A protein surface that mixes exposed hydrocarbon with charged groups poses a double problem: a binder has to cover the nonpolar side chains while leaving nearby charges with water or a suitable partner. The target here was a DNA primase/polymerase bifunctional N-terminal domain-containing protein from Actinomycetes, possibly a single domain of it. Its site consisted of aromatic and aliphatic residues on strands, bordered by loops and a helix bearing acids and lysines.

Target sequence: MTSARQWVRRDKKKRPVRADNGRWASVTNPESWCTYEEAKKSKRGAGLGFVLTADDDISCIDLDHCIHDGQLDPRAQKLIEGTPNKLFVEISQSGEGVHIWHTGGPGRGSRRRENGLLVERYSQGRYIAVTGKLLEV

The starting design was a 71-residue minibinder that met this surface with two helices.

Starting sequence: SAGLRARIKRKTKEIKAKMAERKEILKASLKDARENIPSGAERRAAIRRARKFYTITMGLLLAALDYVLSQ

Folding the sequences together gives this model.
């Protein structure tokens, strides 16, 4: 199984931790990262994280507070529909937000309010908690 | 329950279709590199990038699949 070494575990406070020993990982220290299989098998922390790097061409749009009483905000629905090259959309750990995983993004991150939603766009230098809880559309 | 099993089956099929799409993209990228990049060094670099991209996207899709199967 060839898996990129860009995975970590996350603790309950959403801090990245090493899969092998549970100590803090760093988004700037690749030695603290592991493969998906290693992160999956690890009992450290409380969940999975993926580290975005400049050379992986993977991006994530992080939308907080866009699921209200189990219903997706219509403004978030429009952003999802308008995002090209999507891999999948997952519900965040809080249950109130989404992660839009996509390719071919702009390369530089941003954090700005768009149509009343706080939209964070990341492509490098950040880890994102991965839930795998696909948003049903 | 029957409703839960149906949802798991539907989501599994959706994720596997996305995985198959990633495999086809890799195949196309490898073919393009072999046929259209004459420099050996540039061709090898393109192949490495295509394989890395495939590996990353498959890892993310596997996380989704493992979640569905754990329900």

All the structures and binding effects described here were predicted by computer, and none was measured. Each variant was built from, and compared with, the best design so far, called the template.

The first swap, p.Ala64Met, enlarged a residue on the binder's second helix that rested against target Leu134. The prediction was essentially unchanged, so the template stayed. Methionine kept that contact and also reached target Phe88 and Gly132, while binder Ile56 lost touch with target Ala4. The extra reach brought no net benefit.

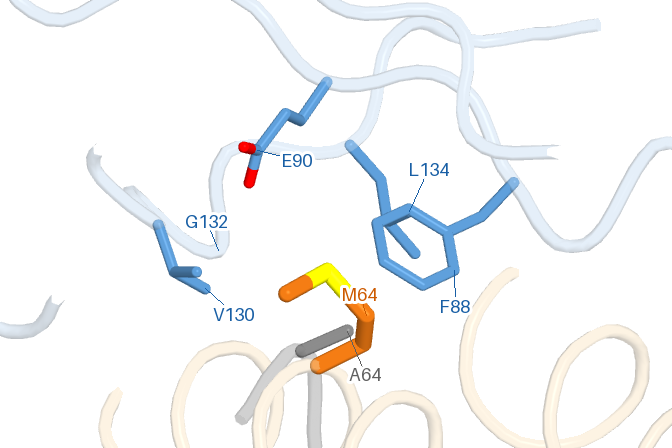
The p.Ala64Met swap, with the old side chain in gray, the new one in orange and target residues, including Phe88, Gly132 and Leu134, in blue. Here and below, any dashes link polar atoms that lie close in one sampled model; the description keeps to bonds found in a majority of the models.

Binder Asp66 formed a hydrogen bond with target Tyr36 and a salt bridge with target Lys40, and p.Asp66Glu lengthened it by one methylene group. This variant came out level and was set aside. Glutamate retained the hydrogen bond and still lay against Lys40 but lost the salt bridge, suggesting that the ion pair contributed little.

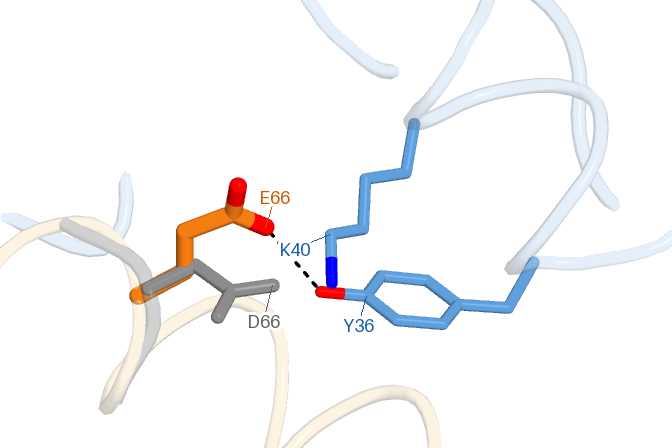
The p.Asp66Glu swap beside target Tyr36 and Lys40.

In p.Leu60Asp, an acid replaced a second-helix leucine nestled among target Trp7, Phe50, Phe88 and Trp101. The variant came out far behind in the prediction. It could not be placed reliably on the target, so its contacts were unknown. The likely cause was the cost of stripping water from a carboxylate in an aromatic pocket, added to the loss of leucine's packing.

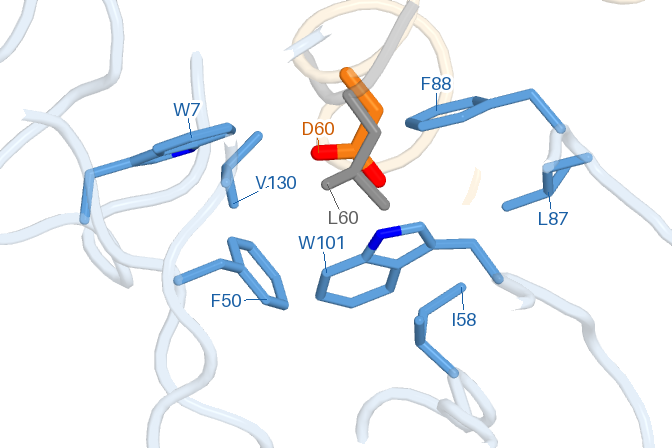
The p.Leu60Asp variant laid onto the template's pose, among target residues including Trp7, Phe50, Phe88 and Trp101.

The neighboring binder residue, Leu61, leaned on target Phe88. With p.Leu61Met, the modelled interface deteriorated, and leucine was retained. Methionine touched both Leu87 and Phe88 of the target, while binder Ile56 parted from target Asp56. These contacts did not clearly explain the result, although immobilizing a more flexible side chain may have carried a cost.

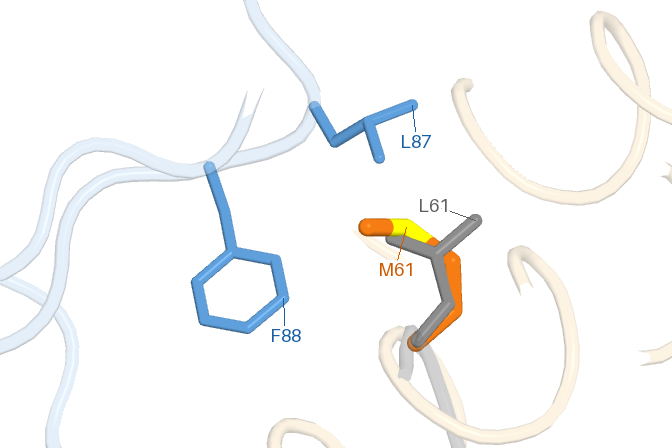
The p.Leu61Met swap next to target Leu87 and Phe88.

On the binder's first helix, p.Arg10Asn replaced an arginine that formed a salt bridge with target Glu136. The variant neither gained nor lost ground in the prediction and was not kept. Asparagine found no lasting partner, and binder Ala64 slipped away from target Leu134. This salt bridge seemed dispensable, as is common where water competes for both charges.

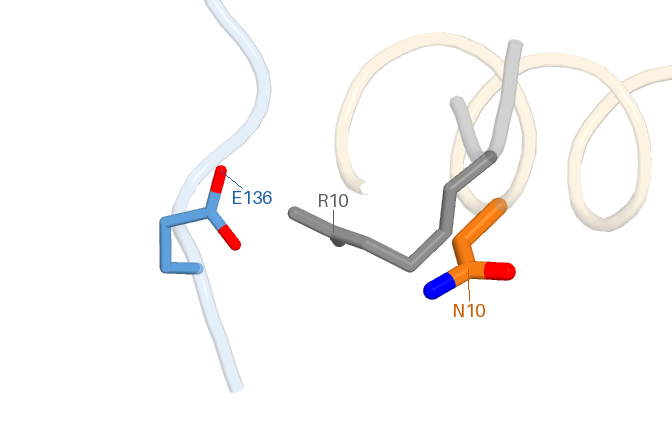
The p.Arg10Asn swap with target Glu136.

Lys18, also on the binder's first helix, donated a hydrogen bond to the backbone of target Leu87. Reversing its charge with p.Lys18Glu put the variant behind in the prediction. Glutamate lay against Leu87 without that bond, and binder Ile56 lost contact with target Ala4. A carboxylate cannot donate to a backbone carbonyl, and it probably made a poor neighbor for leucine.

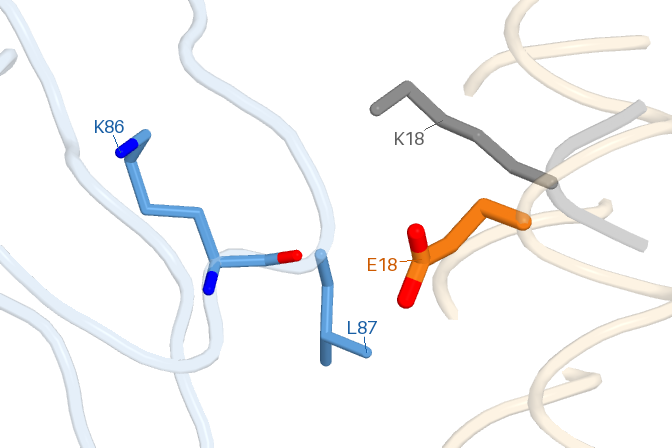
The p.Lys18Glu swap near target Lys86 and Leu87.

The swap p.Lys18Trp put a large aromatic side chain in place of the same hydrogen-bonding lysine. The modelled interface improved, and this variant became the template. Tryptophan gave up the backbone bond and settled against target Phe88 and Leu134. Other contacts shifted too: binder Leu60 exchanged target Phe50 for Val130, and binder Arg22 left target Leu87. Covering nonpolar surface with the broad indole ring plausibly outweighed the lost bond.

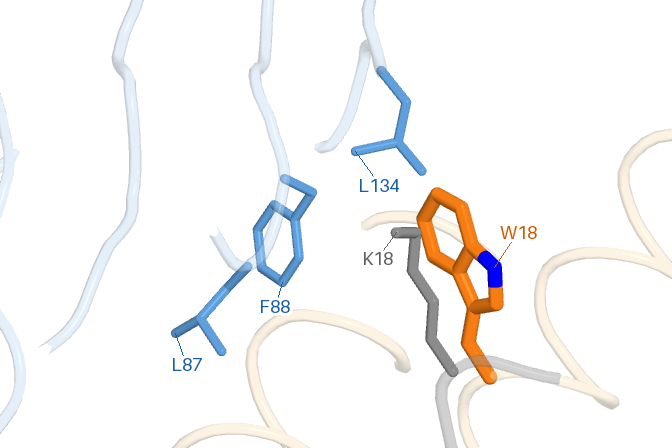
The p.Lys18Trp swap with target Leu87, Phe88 and Leu134.

Next, p.Asp66Ile substituted a branched hydrocarbon for the aspartate that bonded to target Tyr36 and Lys40. This variant fell far behind in the prediction. No dependable bound arrangement emerged, leaving no contacts to interpret. Since glutamate had been tolerated, the position may have needed a polar group beside the target's hydroxyl and amine.

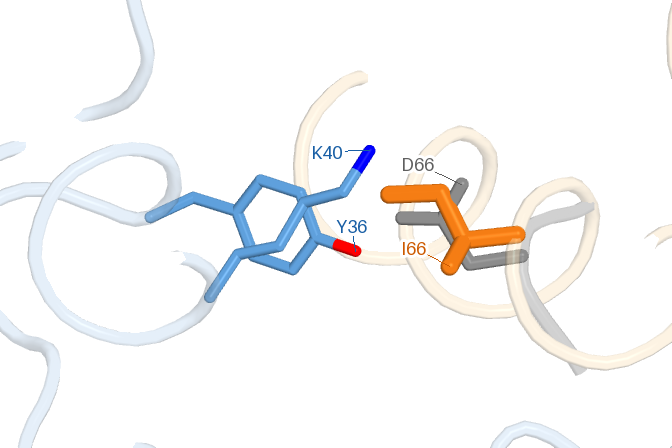
The p.Asp66Ile variant superimposed on the template's pose, beside target Tyr36 and Lys40.

Binder Trp18 spanned target Phe88 and Leu134, and p.Trp18Tyr exchanged it for another aromatic residue. The modelled interface deteriorated sharply, so tryptophan stayed. Tyrosine only grazed target Leu87 and Phe88 and did not reach Leu134, although binder Arg22 returned to Leu87. Aromatic character alone was apparently insufficient without the size and shape of the indole.

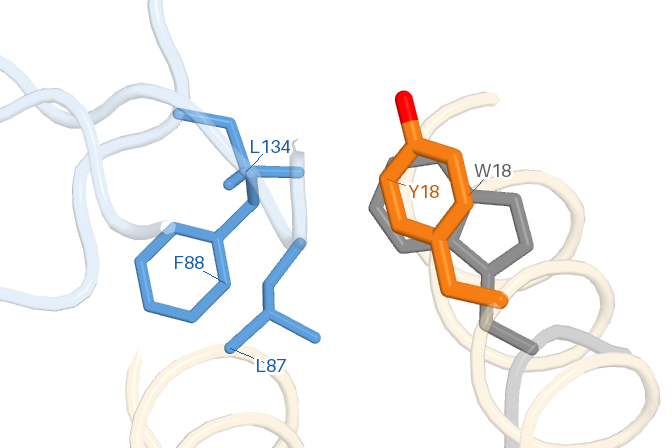
The p.Trp18Tyr swap with target Leu87, Phe88 and Leu134.

Within the binder's second helix, Gly59 made only glancing contact with target Ser3, Trp7 and Tyr36. The p.Gly59Pro variant came out behind in the prediction by a wide margin. Proline pressed against Ser3 and Tyr36, but binder Phe53 lost target Ile58 and Thr103, and binder Trp18 shifted from target Leu134 to Leu87. Proline lacks the amide hydrogen that a helix relies on, so it probably distorted this one and disturbed packing some distance away.

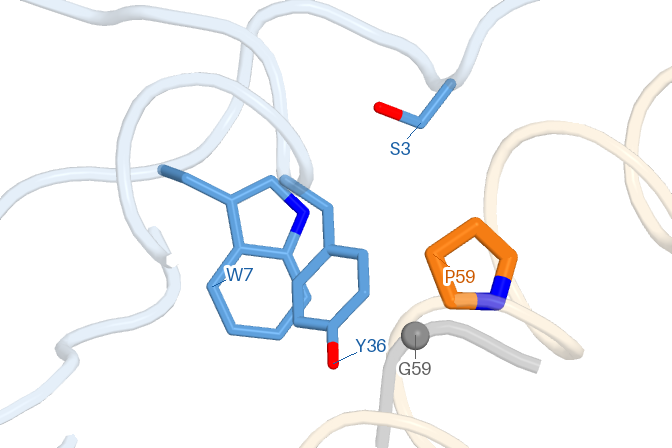
The p.Gly59Pro swap among target Ser3, Trp7 and Tyr36.

With p.Asp66Asn, a neutral amide replaced the acid that engaged target Tyr36 and Lys40. The modelled interface held steady, and the template was unchanged. Asparagine still touched Lys40, but made neither the salt bridge nor the hydrogen bond, while binder Lys9 paired with target Glu136. Taken with glutamate and isoleucine, this suggested that polarity, or perhaps the absence of branching near the backbone, mattered more than charge.

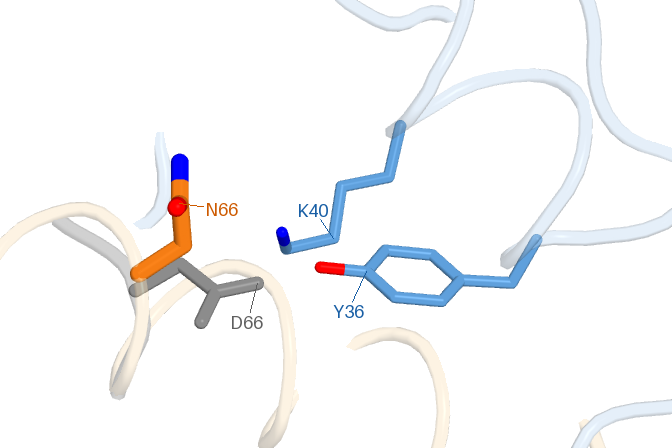
The p.Asp66Asn swap beside target Tyr36 and Lys40.

Binder Lys11 had touched target Leu134 and Glu136 at the start but had no persistent partner in the current template. The charge reversal p.Lys11Glu came out ahead in the prediction and was carried forward alongside Trp18. Glutamate rested on Leu134, while binder Arg7 gained a salt bridge to Glu136 and a hydrogen bond to the Leu134 backbone. Binder Glu14 also no longer sat close to the like-charged Glu136. The benefit may therefore have been partly indirect, arising from a rearrangement of neighboring charges.

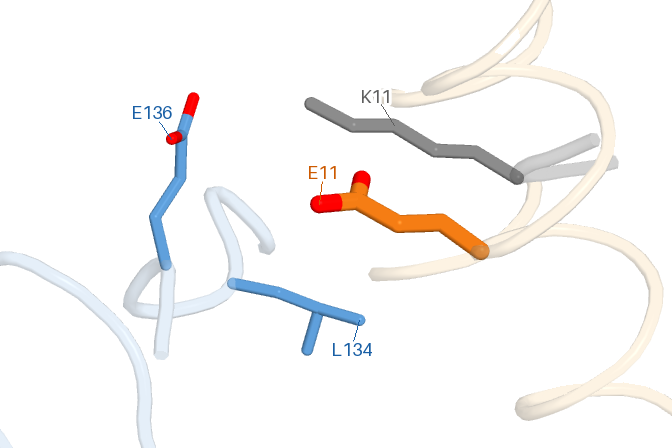
The p.Lys11Glu swap near target Leu134 and Glu136.

The swap p.Leu62Gln made a polar residue of a binder leucine that lay against target Tyr36. It left the prediction about where it was and was not adopted. Glutamine maintained the contact, although binder Arg7 lost its hydrogen bond to the target backbone. The tyrosine apparently did not require a wholly nonpolar partner here.

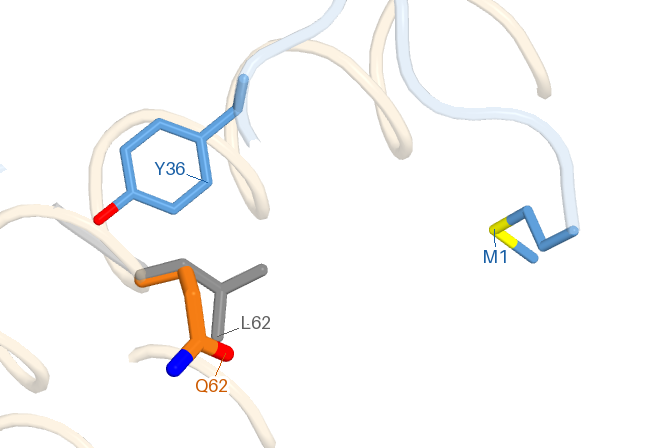
The p.Leu62Gln swap with target Met1 and Tyr36.

In the template, binder Arg7 bonded to both target Glu136 and the backbone of target Leu134. When p.Arg7Tyr replaced it, the modelled interface deteriorated. Tyrosine made no sustained contact, and Leu134 lost binder Glu11 while regaining binder Ala64. A rigid, neutral ring was probably a poor substitute for a flexible cation beside the target's acid.

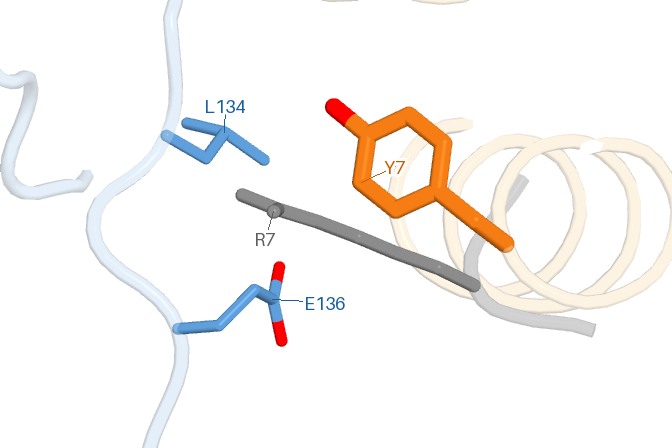
The p.Arg7Tyr swap near target Leu134 and Glu136.

The same arginine, with its links to target Leu134 and Glu136, gave way to another base in p.Arg7Lys. The prediction was roughly a tie, and arginine remained. Lysine lay against Glu136 with neither the salt bridge nor the backbone bond. A long, positively charged side chain nearby thus seemed sufficient, even without arginine's exact geometry.

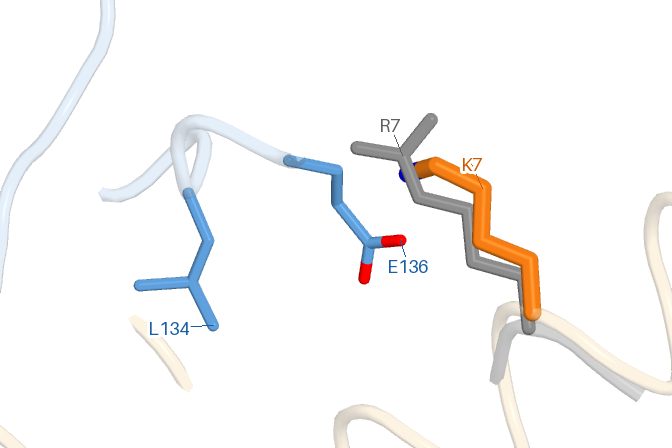
The p.Arg7Lys swap near target Leu134 and Glu136.

The swap p.Trp18Tyr then recurred in the template containing Glu11, where tryptophan still covered target Phe88 and Leu134. Once more it came out far behind in the prediction. This time tyrosine did pack against target Leu87 and Phe88, but it again missed Leu134, whose backbone also lost its bond to binder Arg7. The repetition supported the idea that a ring at this position needed to span Phe88 and Leu134.

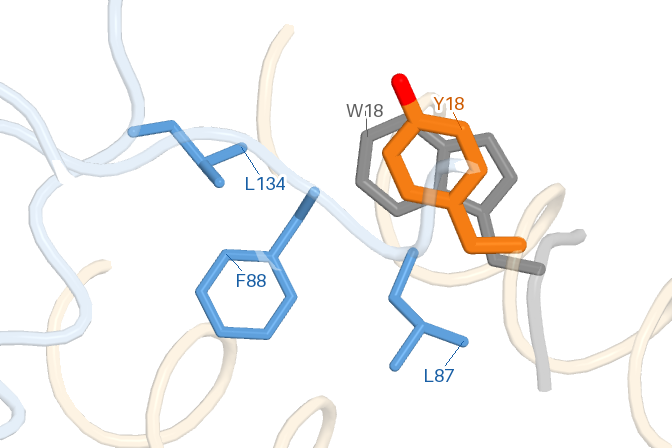
The p.Trp18Tyr swap in the Glu11 template, with target Leu87, Phe88 and Leu134.

On the second helix, binder Ile56 contacted target Phe50, Asp56 and Ile58, and p.Ile56Leu moved its branch point one carbon outward. The modelled interface improved, making this the new template. Leucine kept Phe50 and Ile58 and traded Asp56 for target Ala4 and Gln6. Binder Lys52 gained a hydrogen bond to Gln6, and binder Thr57 and Leu60 both reached target Ile58, though binder Arg7 lost its backbone bond. Leucine's shape and greater preference for helices may have let this stretch sit more snugly.

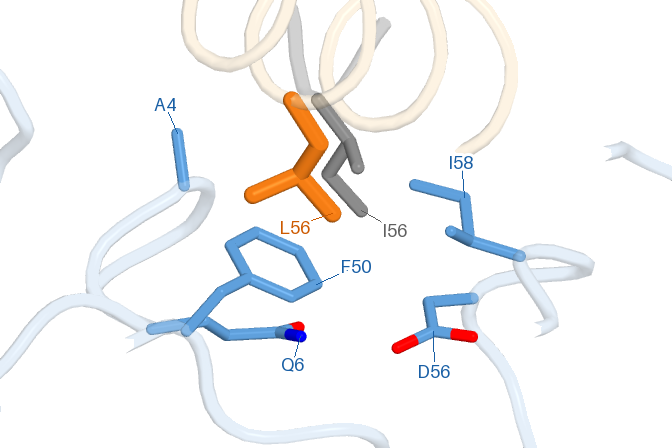
The p.Ile56Leu swap among target Ala4, Gln6, Phe50, Asp56 and Ile58.

Binder Gly59, which only brushed target Trp7 and Tyr36, acquired a polar side chain in p.Gly59Gln. The variant ran even with the template in the prediction and was not retained. Glutamine contacted both rings and formed hydrogen bonds with target Trp7 and the backbone of target Ala4. Binder Arg7 regained its bond to the target backbone, while the backbone of binder Leu62 lost one to Tyr36. The new bonds may merely have repaid that loss and the cost of dehydrating the amide.

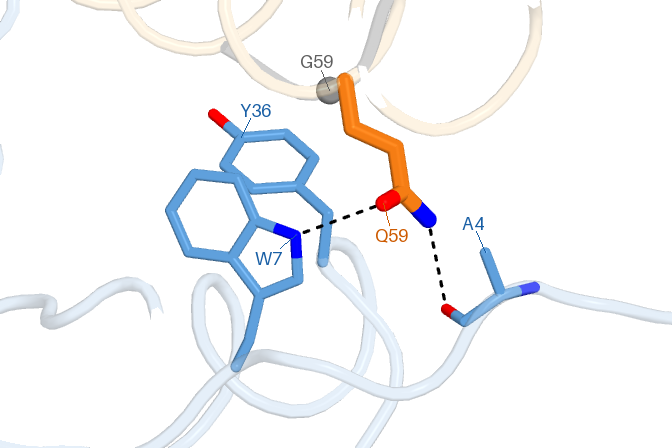
The p.Gly59Gln swap with target Ala4, Trp7 and Tyr36.

The best design overall was p.Lys11Glu/p.Lys18Trp/p.Ile56Leu. It came out far ahead of the start in the prediction, with a confidently modelled interface.

Final sequence: SAGLRARIKRETKEIKAWMAERKEILKASLKDARENIPSGAERRAAIRRARKFYTLTMGLLLAALDYVLSQ

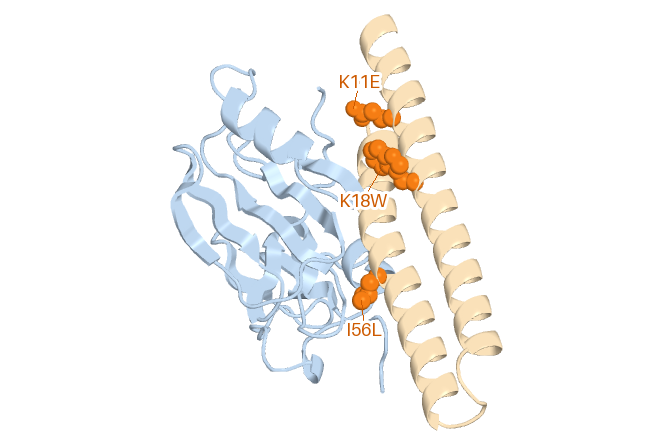
The whole final complex, with the target in pale blue, the binder in pale orange and the side chains of p.Lys11Glu/p.Lys18Trp/p.Ile56Leu as orange spheres.

Against this target, the predictions favored a nonpolar face on the binder's second helix. Leu60 sat among target Trp7, Phe50, Ile58, Phe88 and Trp101, and leucine was preferred to isoleucine at binder position 56 and to methionine at 61. Binder Phe53 and Tyr67 extended the footprint but were never varied. On the first helix, the predictions favored tryptophan at 18, spanning target Phe88 and Leu134, glutamate over lysine at 11, and arginine or lysine at 7 beside target Glu136. Binder position 66 suited a polar residue, acidic or neutral, near target Tyr36 and Lys40, while positions 10, 62 and 64 tolerated the swaps tried.

The binder changes to avoid, according to the models, were an acid at 60, proline at 59, isoleucine at 66, tyrosine or glutamate at 18, and tyrosine at 7. Added contacts alone, such as those of binder Met64 or Gln59, were not enough to improve predicted binding.